# Fitting a nanobody to the mixed surface of a DUF4440 protein

The site on this DUF4440 domain-containing protein from Sphingomonadales posed a problem of mixed chemistry. Aromatic and aliphatic side chains from its helices and strands lay alongside a pair of helical arginines and an acidic loop, so a binder had to cover nonpolar surface while also satisfying charges of both signs. All structures and binding effects described here were predicted by computation, and none was measured at the bench.

Target sequence: MDAALAGFTEAMDRCWLEQRFGDLAAYLAEDVVMVAPGGSQRISGLDAAIESYRAFMRRSEIRAFRAFDHIVTERGPAAVIEYGWHMAWADGDGEHEANGREILALARRDAGWRVIWRMQLTA

Starting nanobody: EVQLVESGGGLVQAGGSLGLSCSASGLILSDSDNGWYRQAPGKQREFVARIPNFFPQSYADTVKGRFTISRDNAKNTVYLQMNSLKPEDTAVYYCSSRTDSDTKYWGQGTLVTVSS

Predicted starting complex, target first:
Amino acid sequence: MDAALAGFTEAMDRCWLEQRFGDLAAYLAEDVVMVAPGGSQRISGLDAAIESYRAFMRRSEIRAFRAFDHIVTERGPAAVIEYGWHMAWADGDGEHEANGREILALARRDAGWRVIWRMQLTA
Amino acid sequence: EVQLVESGGGLVQAGGSLGLSCSASGLILSDSDNGWYRQAPGKQREFVARIPNFFPQSYADTVKGRFTISRDNAKNTVYLQMNSLKPEDTAVYYCSSRTDSDTKYWGQGTLVTVSS
Repeated sequence: MDAALAGFTEAMDRCWLEQRFGDLAAYLAEDVVMVAPGGSQRISGLDAAIESYRAFMRRSEIRAFRAFDHIVTERGPAAVIEYGWHMAWADGDGEHEANGREILALARRDAGWRVIWRMQLTA
Repeated sequence: EVQLVESGGGLVQAGGSLGLSCSASGLILSDSDNGWYRQAPGKQREFVARIPNFFPQSYADTVKGRFTISRDNAKNTVYLQMNSLKPEDTAVYYCSSRTDSDTKYWGQGTLVTVSS
């Protein structure tokens, strides 16, 4: 397994958790696609993806975030990372928590691995 | 002109189920933070559920495990599935959408009555 894939999601999540949204460009492809559970919603492009993180964090105060059970599958210039997560947060409507899983498809690019496709799964 | 139109309200016996829909026009729901709120007679409007863009759904403690929010972006519609209904769930249910500019839109509401 390429060592750059170890800790990839942790480094990416630190960017938005610490509100360094521009740094997500080191992890997300310019043409990234993000897909919601059920496949009914998708957005394309780095700017839209970054804005989705920025918009959530503008309205939310993170209490806890944990990612776990990472499964990495590497096939030449492609990789898939699956992982589970838990998040607790507060907003104008109170305190919340949720669990879920994500699937990231990655491609090797000149400057390193980039997420080209992200899918959220319901818990 | 932005319109949010709720449907699916009605009378249902305690323990029953009801599905609400909220159709949007003049607004793309996938670009916004969508939610359901409710107001019982003599009470303030209270949060029920929210589904933000590409982040986790959230629920009021009083409905967790019984209610499910979902969104179908192809139909530009937000849903609220309500199971195991109780008389205290009786209220007018409102769909909401909050845009990136923090403008919040409300539907006209749909009445849900849960009889004991």

Residues are numbered sequentially along each chain, without an antibody numbering scheme, and belong to the nanobody unless marked as the target's. In the starting model, CDR2 met the nonpolar surface, CDR1 and CDR3 faced target R59, and R50 paired with target D91 and D93. Each variant was compared with its parent, the best design up to that point.

## 1. P56I/Q57T

P56I/Q57T was predicted to be strongly deleterious. In CDR2, P56 had rested against target W85, M87, W89 and A98, while Q57 only grazed the last two. The variant could not be placed reliably on the target. Proline both restrains a loop and stacks well on tryptophan, making its loss the likelier cause, although the substitutions were not separated.

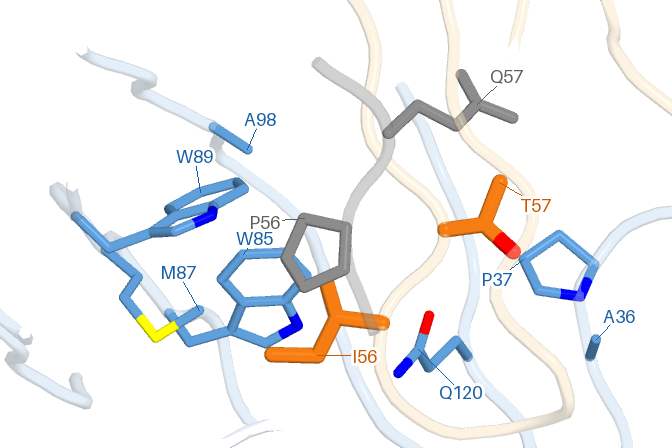
P56I/Q57T near target W85, M87, W89 and A98, with old side chains in gray, new ones in orange and target residues in blue. Only one of the repeated predictions is pictured each time, with dashes for its possible hydrogen bonds; a bond that most other predictions lack is treated as absent in the text.

## 2. F55L/S58V

Predicted binding was much weaker with F55L/S58V. F55 of CDR2 had sat among target W16, Y53 and F56; leucine kept F56 and reached M87 but lost the other aromatics. Nearby, valine retained the contact of S58 with target W89 but not H96, and P52 and P56 also lost packing. Leucine may have been too small to span the aromatic cluster.

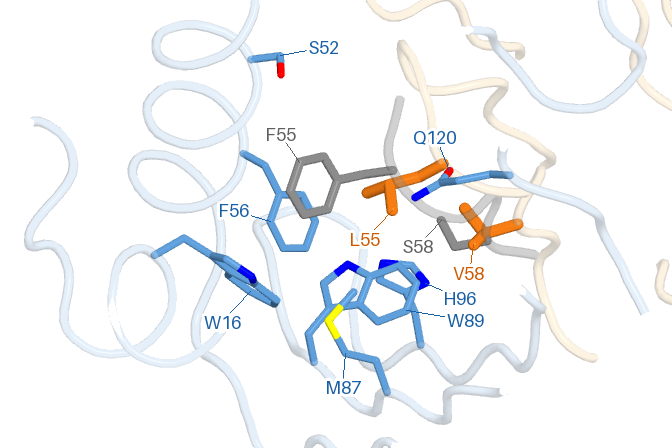
F55L/S58V with target W16, F56, M87, W89 and H96.

## 3. F54L/P56I

The F54L/P56I variant was predicted to bind far more weakly. F54 of CDR2 had lain against target M34, V35, A36, Q41, R42 and I43, its backbone hydrogen-bonded to target R118 and Q120. No dependable model of the new complex emerged. With the proline also gone, this said little about leucine itself.

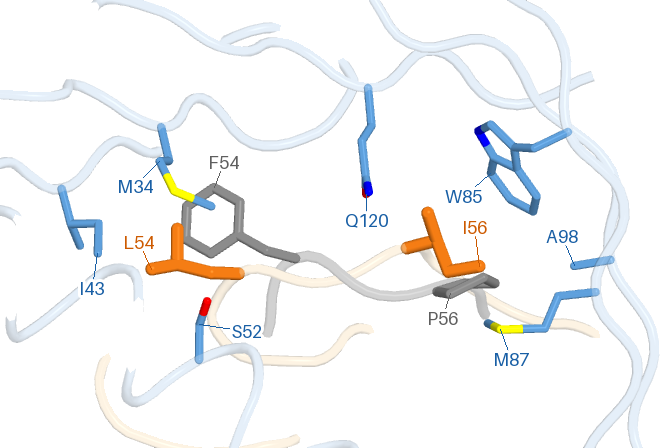
F54L/P56I beside target M34, I43, W85 and M87.

## 4. N53Y/R98G

N53Y/R98G weakened predicted binding. In CDR2, tyrosine traded the hydrogen bond from N53 to target Q41 for packing against target S52. In CDR3, glycine removed a positive charge near target R59, but also the packing that R98 had supplied there, and D100 lost its backbone hydrogen bond to target R58. These losses may have outweighed any relief of repulsion.

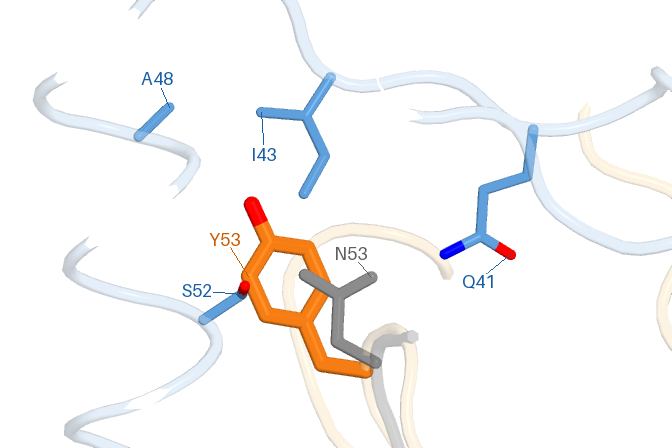
N53Y near target Q41, I43 and S52.

## 5. N53K/Q57P

N53K/Q57P was predicted to be deleterious. Like tyrosine, lysine left target Q41 for S52. Proline at 57 stayed peripheral, but its neighbor P56 lost contact with target W89. New contacts elsewhere, including a salt bridge from D102 to target R58, evidently did not compensate. Either a long side chain at 53 or a stiffer backbone at 57 could have been responsible.

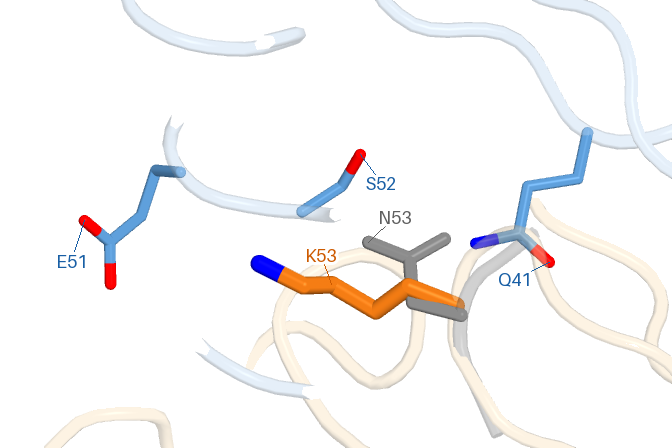
N53K with target Q41, E51 and S52.

## 6. P56G/D102E

With P56G/D102E, predicted binding fell sharply, and the nanobody had no convincing placement. Glycine removed the ring that had met target W85, M87 and W89, and probably loosened CDR2. Glutamate preserved the charge with which D102 of CDR3 had engaged target R59, so it seemed the milder change.

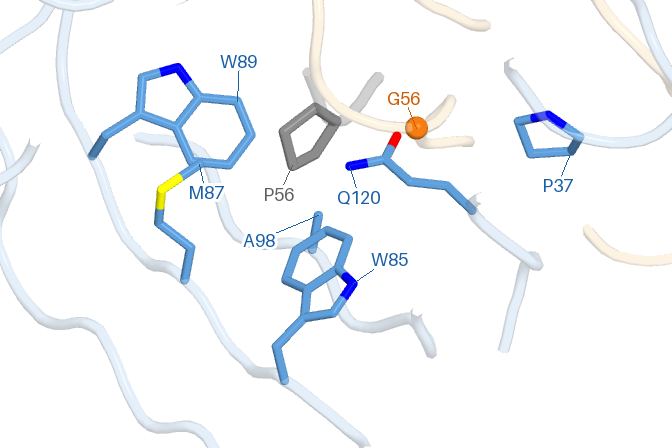
P56G beside target W85, M87, W89 and A98.

## 7. R98N/D100L

R98N/D100L was predicted to be roughly neutral. Both original CDR3 residues had been close to like charges, R98 to target R59 and D100 to target E51. Asparagine packed against R59 and hydrogen-bonded to it, leucine kept the backbone bond to target R58, and D102 gained a salt bridge to that arginine. The contacts did not explain the lack of benefit, and the starting design remained the parent.

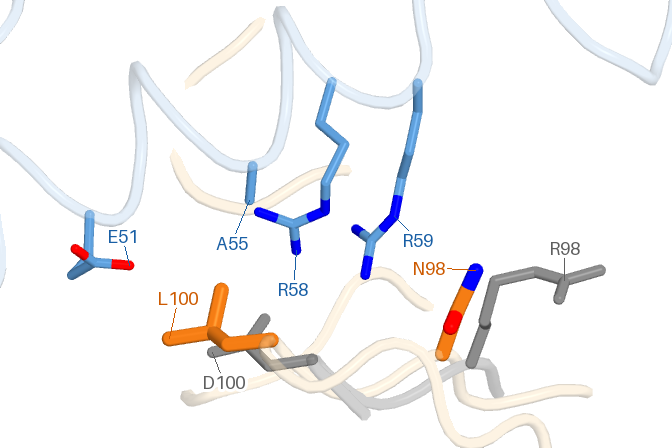
R98N/D100L facing target E51, R58 and R59.

## 8. P52N/D102N

Predicted binding was far weaker for P52N/D102N. P52 of CDR2 had packed against target F56, and D102 had formed a salt bridge with target R59. The variant yielded no trustworthy complex. Asparagine offered neither proline's nonpolar ring nor aspartate's charge, and either loss might have mattered.

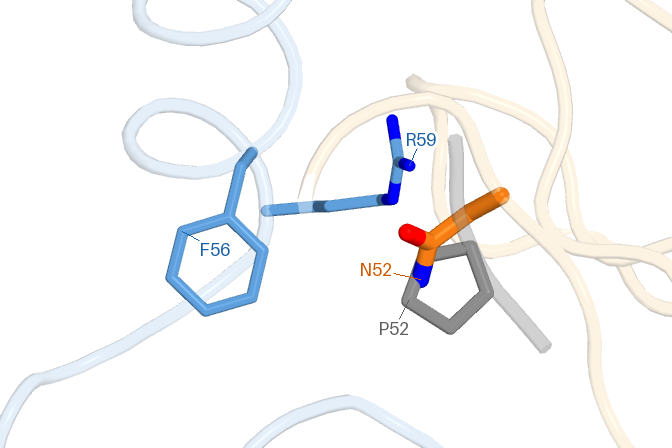
P52N near target F56 and R59.

## 9. R98I/D100N

R98I/D100N was predicted to bind more tightly and became the parent. Isoleucine kept the packing against target R59 without bringing a positive charge. Asparagine retained the backbone bond to target R58 and now touched target E51, while D102 bridged both arginines.

Relief of repulsion probably helped, but variant 7 had removed the same charges and gained the same salt bridge to no advantage. The particular side chains therefore seemed to matter, perhaps because isoleucine suited the aliphatic stem of target R59 and asparagine the polar surroundings of target E51.

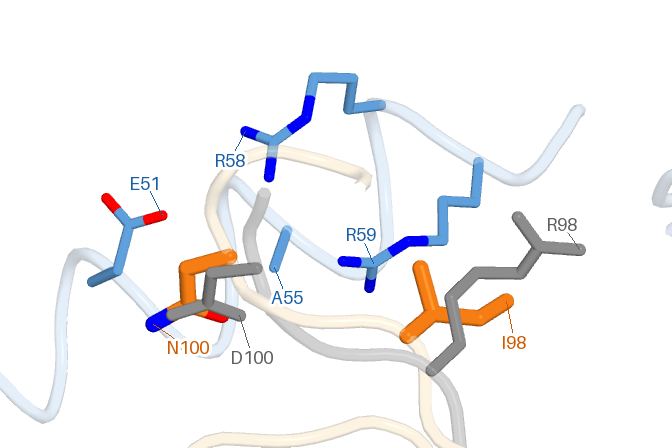
R98I/D100N facing target E51, R58 and R59.

## 10. D33Y/F55Y

D33Y/F55Y was predicted to be severely deleterious. The first substitution removed the charge behind a CDR1 salt bridge to target R59. The second added a hydroxyl to the ring lodged among target W16, Y53 and F56, where it may have lacked room or a partner. The binding geometry became too uncertain to check either idea.

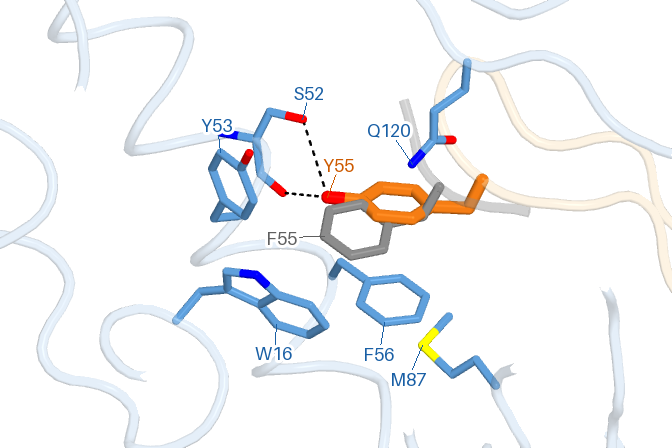
F55Y among target W16, Y53 and F56.

## 11. P56N/N100G

The P56N/N100G variant was predicted to bind much more weakly, with no well-defined orientation on the target. Asparagine put a polar amide where proline had met target tryptophans and methionine, and glycine removed the side chain touching target E51. The result fitted a need for proline at 56, though added flexibility in CDR3 could have contributed.

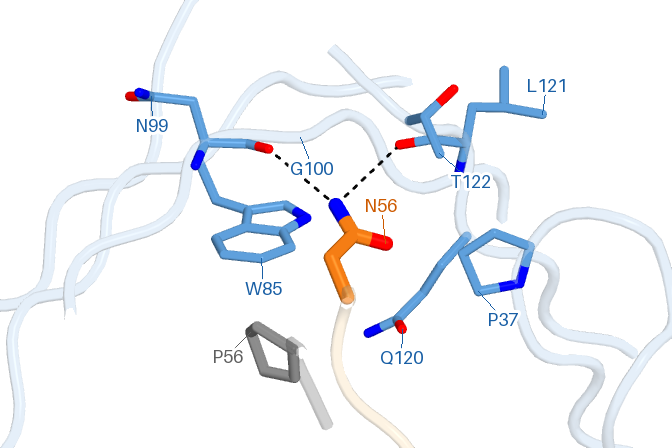
P56N near target P37, W85 and Q120.

## 12. F55Y/D102G

F55Y/D102G greatly weakened predicted binding, and the complex could not be modelled with confidence. Glycine gave up the salt bridges from D102 to target R58 and R59. Tyrosine at 55 was again suspect, but both variants carrying it had also lost an aspartate paired with target R59, so the hydroxyl could not be singled out.

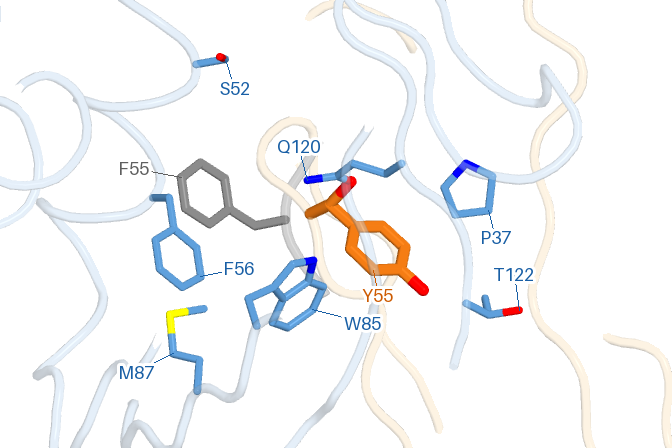
F55Y with target F56, W85, M87 and Q120.

## 13. F55S/T99I

For F55S/T99I, the predicted effect was strongly deleterious. Serine was small and polar where F55 had met the target's aromatic cluster. T99 of CDR3 had bonded to target R59 through its backbone, which isoleucine could in principle still do. Loss of the ring was thus the more plausible cause, though no reliable placement was available to confirm it.

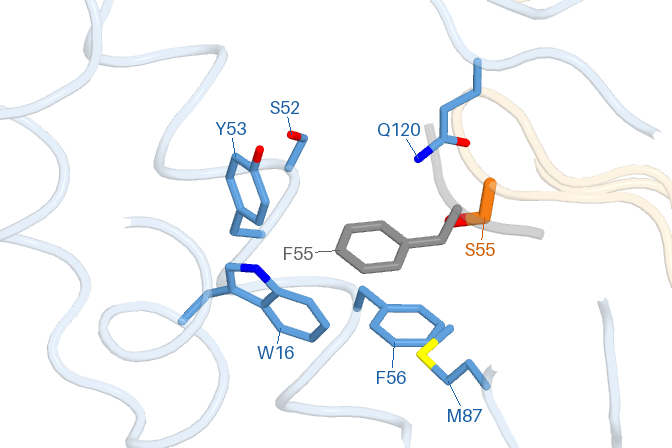
F55S among target W16, Y53 and F56.

## 14. F54M/Q57S

F54M/Q57S was predicted to be beneficial and was carried forward as the parent. Methionine kept the packing against target M34, V35, A36, Q41 and I43 and the backbone bonds to target R118 and Q120, while exchanging target R42 for S52. Its flexible chain may have fitted this pocket better than a rigid ring. Serine, like Q57, only brushed target W89, but could have helped through loop conformation. N53 lost its hydrogen bond to target Q41, suggesting that this bond was dispensable.

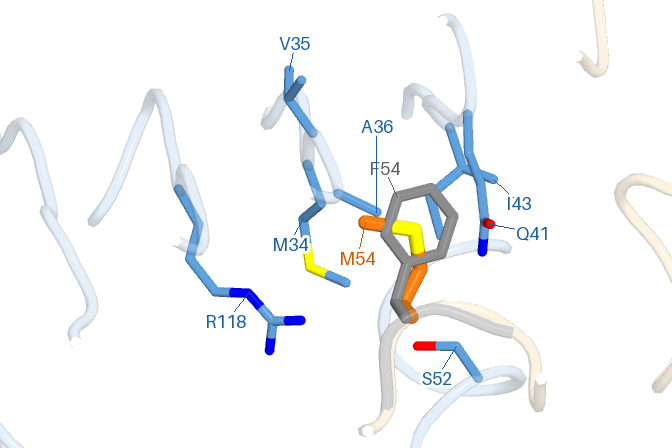
F54M with target M34, V35, A36, Q41, I43 and S52.

## 15. S58G/T99P

Predicted binding was essentially unchanged by S58G/T99P, so the parent was retained. Glycine largely withdrew from target W89 and H96, while proline preserved the backbone bond to target R59, presumably through its carbonyl. I98 gained a backbone bond to the same arginine, and N53 regained its bond to target Q41. Either both positions were tolerant or gains offset losses.

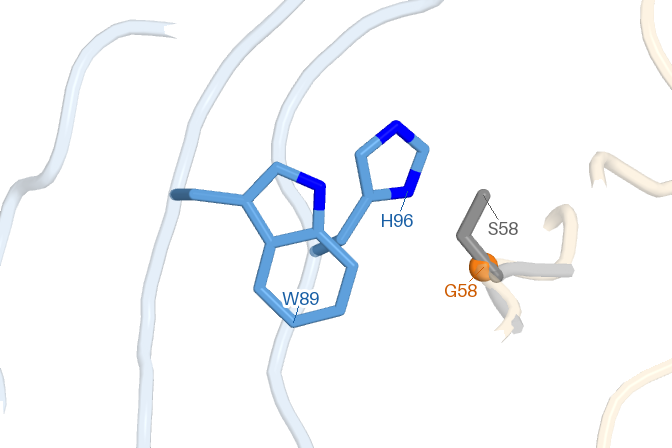
S58G beside target W89 and H96.

## 16. M54H/P56I

M54H/P56I was predicted to bind far more weakly. The more polar histidine kept target M34, I43 and S52 but lost V35, A36, Q41 and the backbone bond to Q120. Isoleucine held target W85, lost M87 and reached P37, T122 and Q120. Meanwhile F55 left target W16 and Y53 for W85, M87 and Q120, and P52 lost target F56. CDR2 appeared to have slipped out of its seat, and its new contacts did not make up the difference.

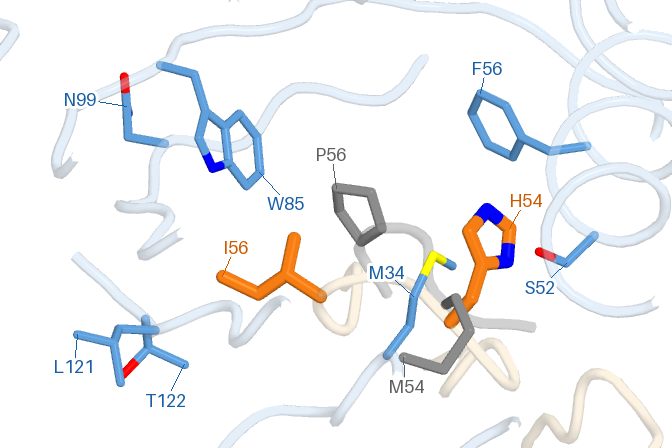
M54H/P56I near target M34, S52, F56, W85 and T122.

## The resulting design

The best design was variant 14, carrying F54M/Q57S/R98I/D100N. Its interface was modelled with confidence, and its predicted binding was much stronger than that of the starting nanobody.

Final sequence: EVQLVESGGGLVQAGGSLGLSCSASGLILSDSDNGWYRQAPGKQREFVARIPNMFPSSYADTVKGRFTISRDNAKNTVYLQMNSLKPEDTAVYYCSSITNSDTKYWGQGTLVTVSS

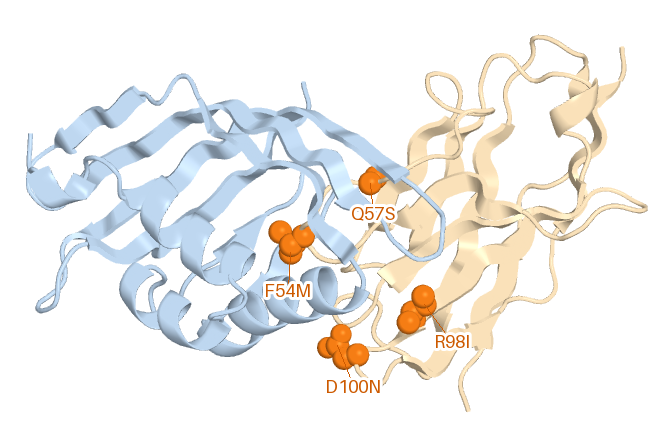
The final complex, with the target in pale blue, the nanobody in pale orange and side chains that differ from the start as orange spheres.

## What the target wants

Substitutions came in pairs, so the preferences of single positions remained inferences. The predictions favored a nonpolar CDR2: proline at 52 against target F56, methionine at 54 beside target M34 and I43, phenylalanine at 55 among target W16, Y53 and F56, and proline at 56 against target W85 and M87. Serine was accommodated at 57, and either serine or glycine at 58.

Around target R58 and R59, they favored aspartates at 33 and 102, an uncharged aliphatic residue at 98 together with a neutral amide at 100, and backbone hydrogen bonds from 99 and 100. The framework contacts were never varied: Y37, F47 and R50 met the target's D91–H96 stretch, and R71 and N73 met target Q41.

The predictions argued against large side chains at 53, a polar ring at 54 and loss of either aspartate. Most consistently, they argued against replacing F55 or P56, since every variant that did so was predicted to bind far more weakly.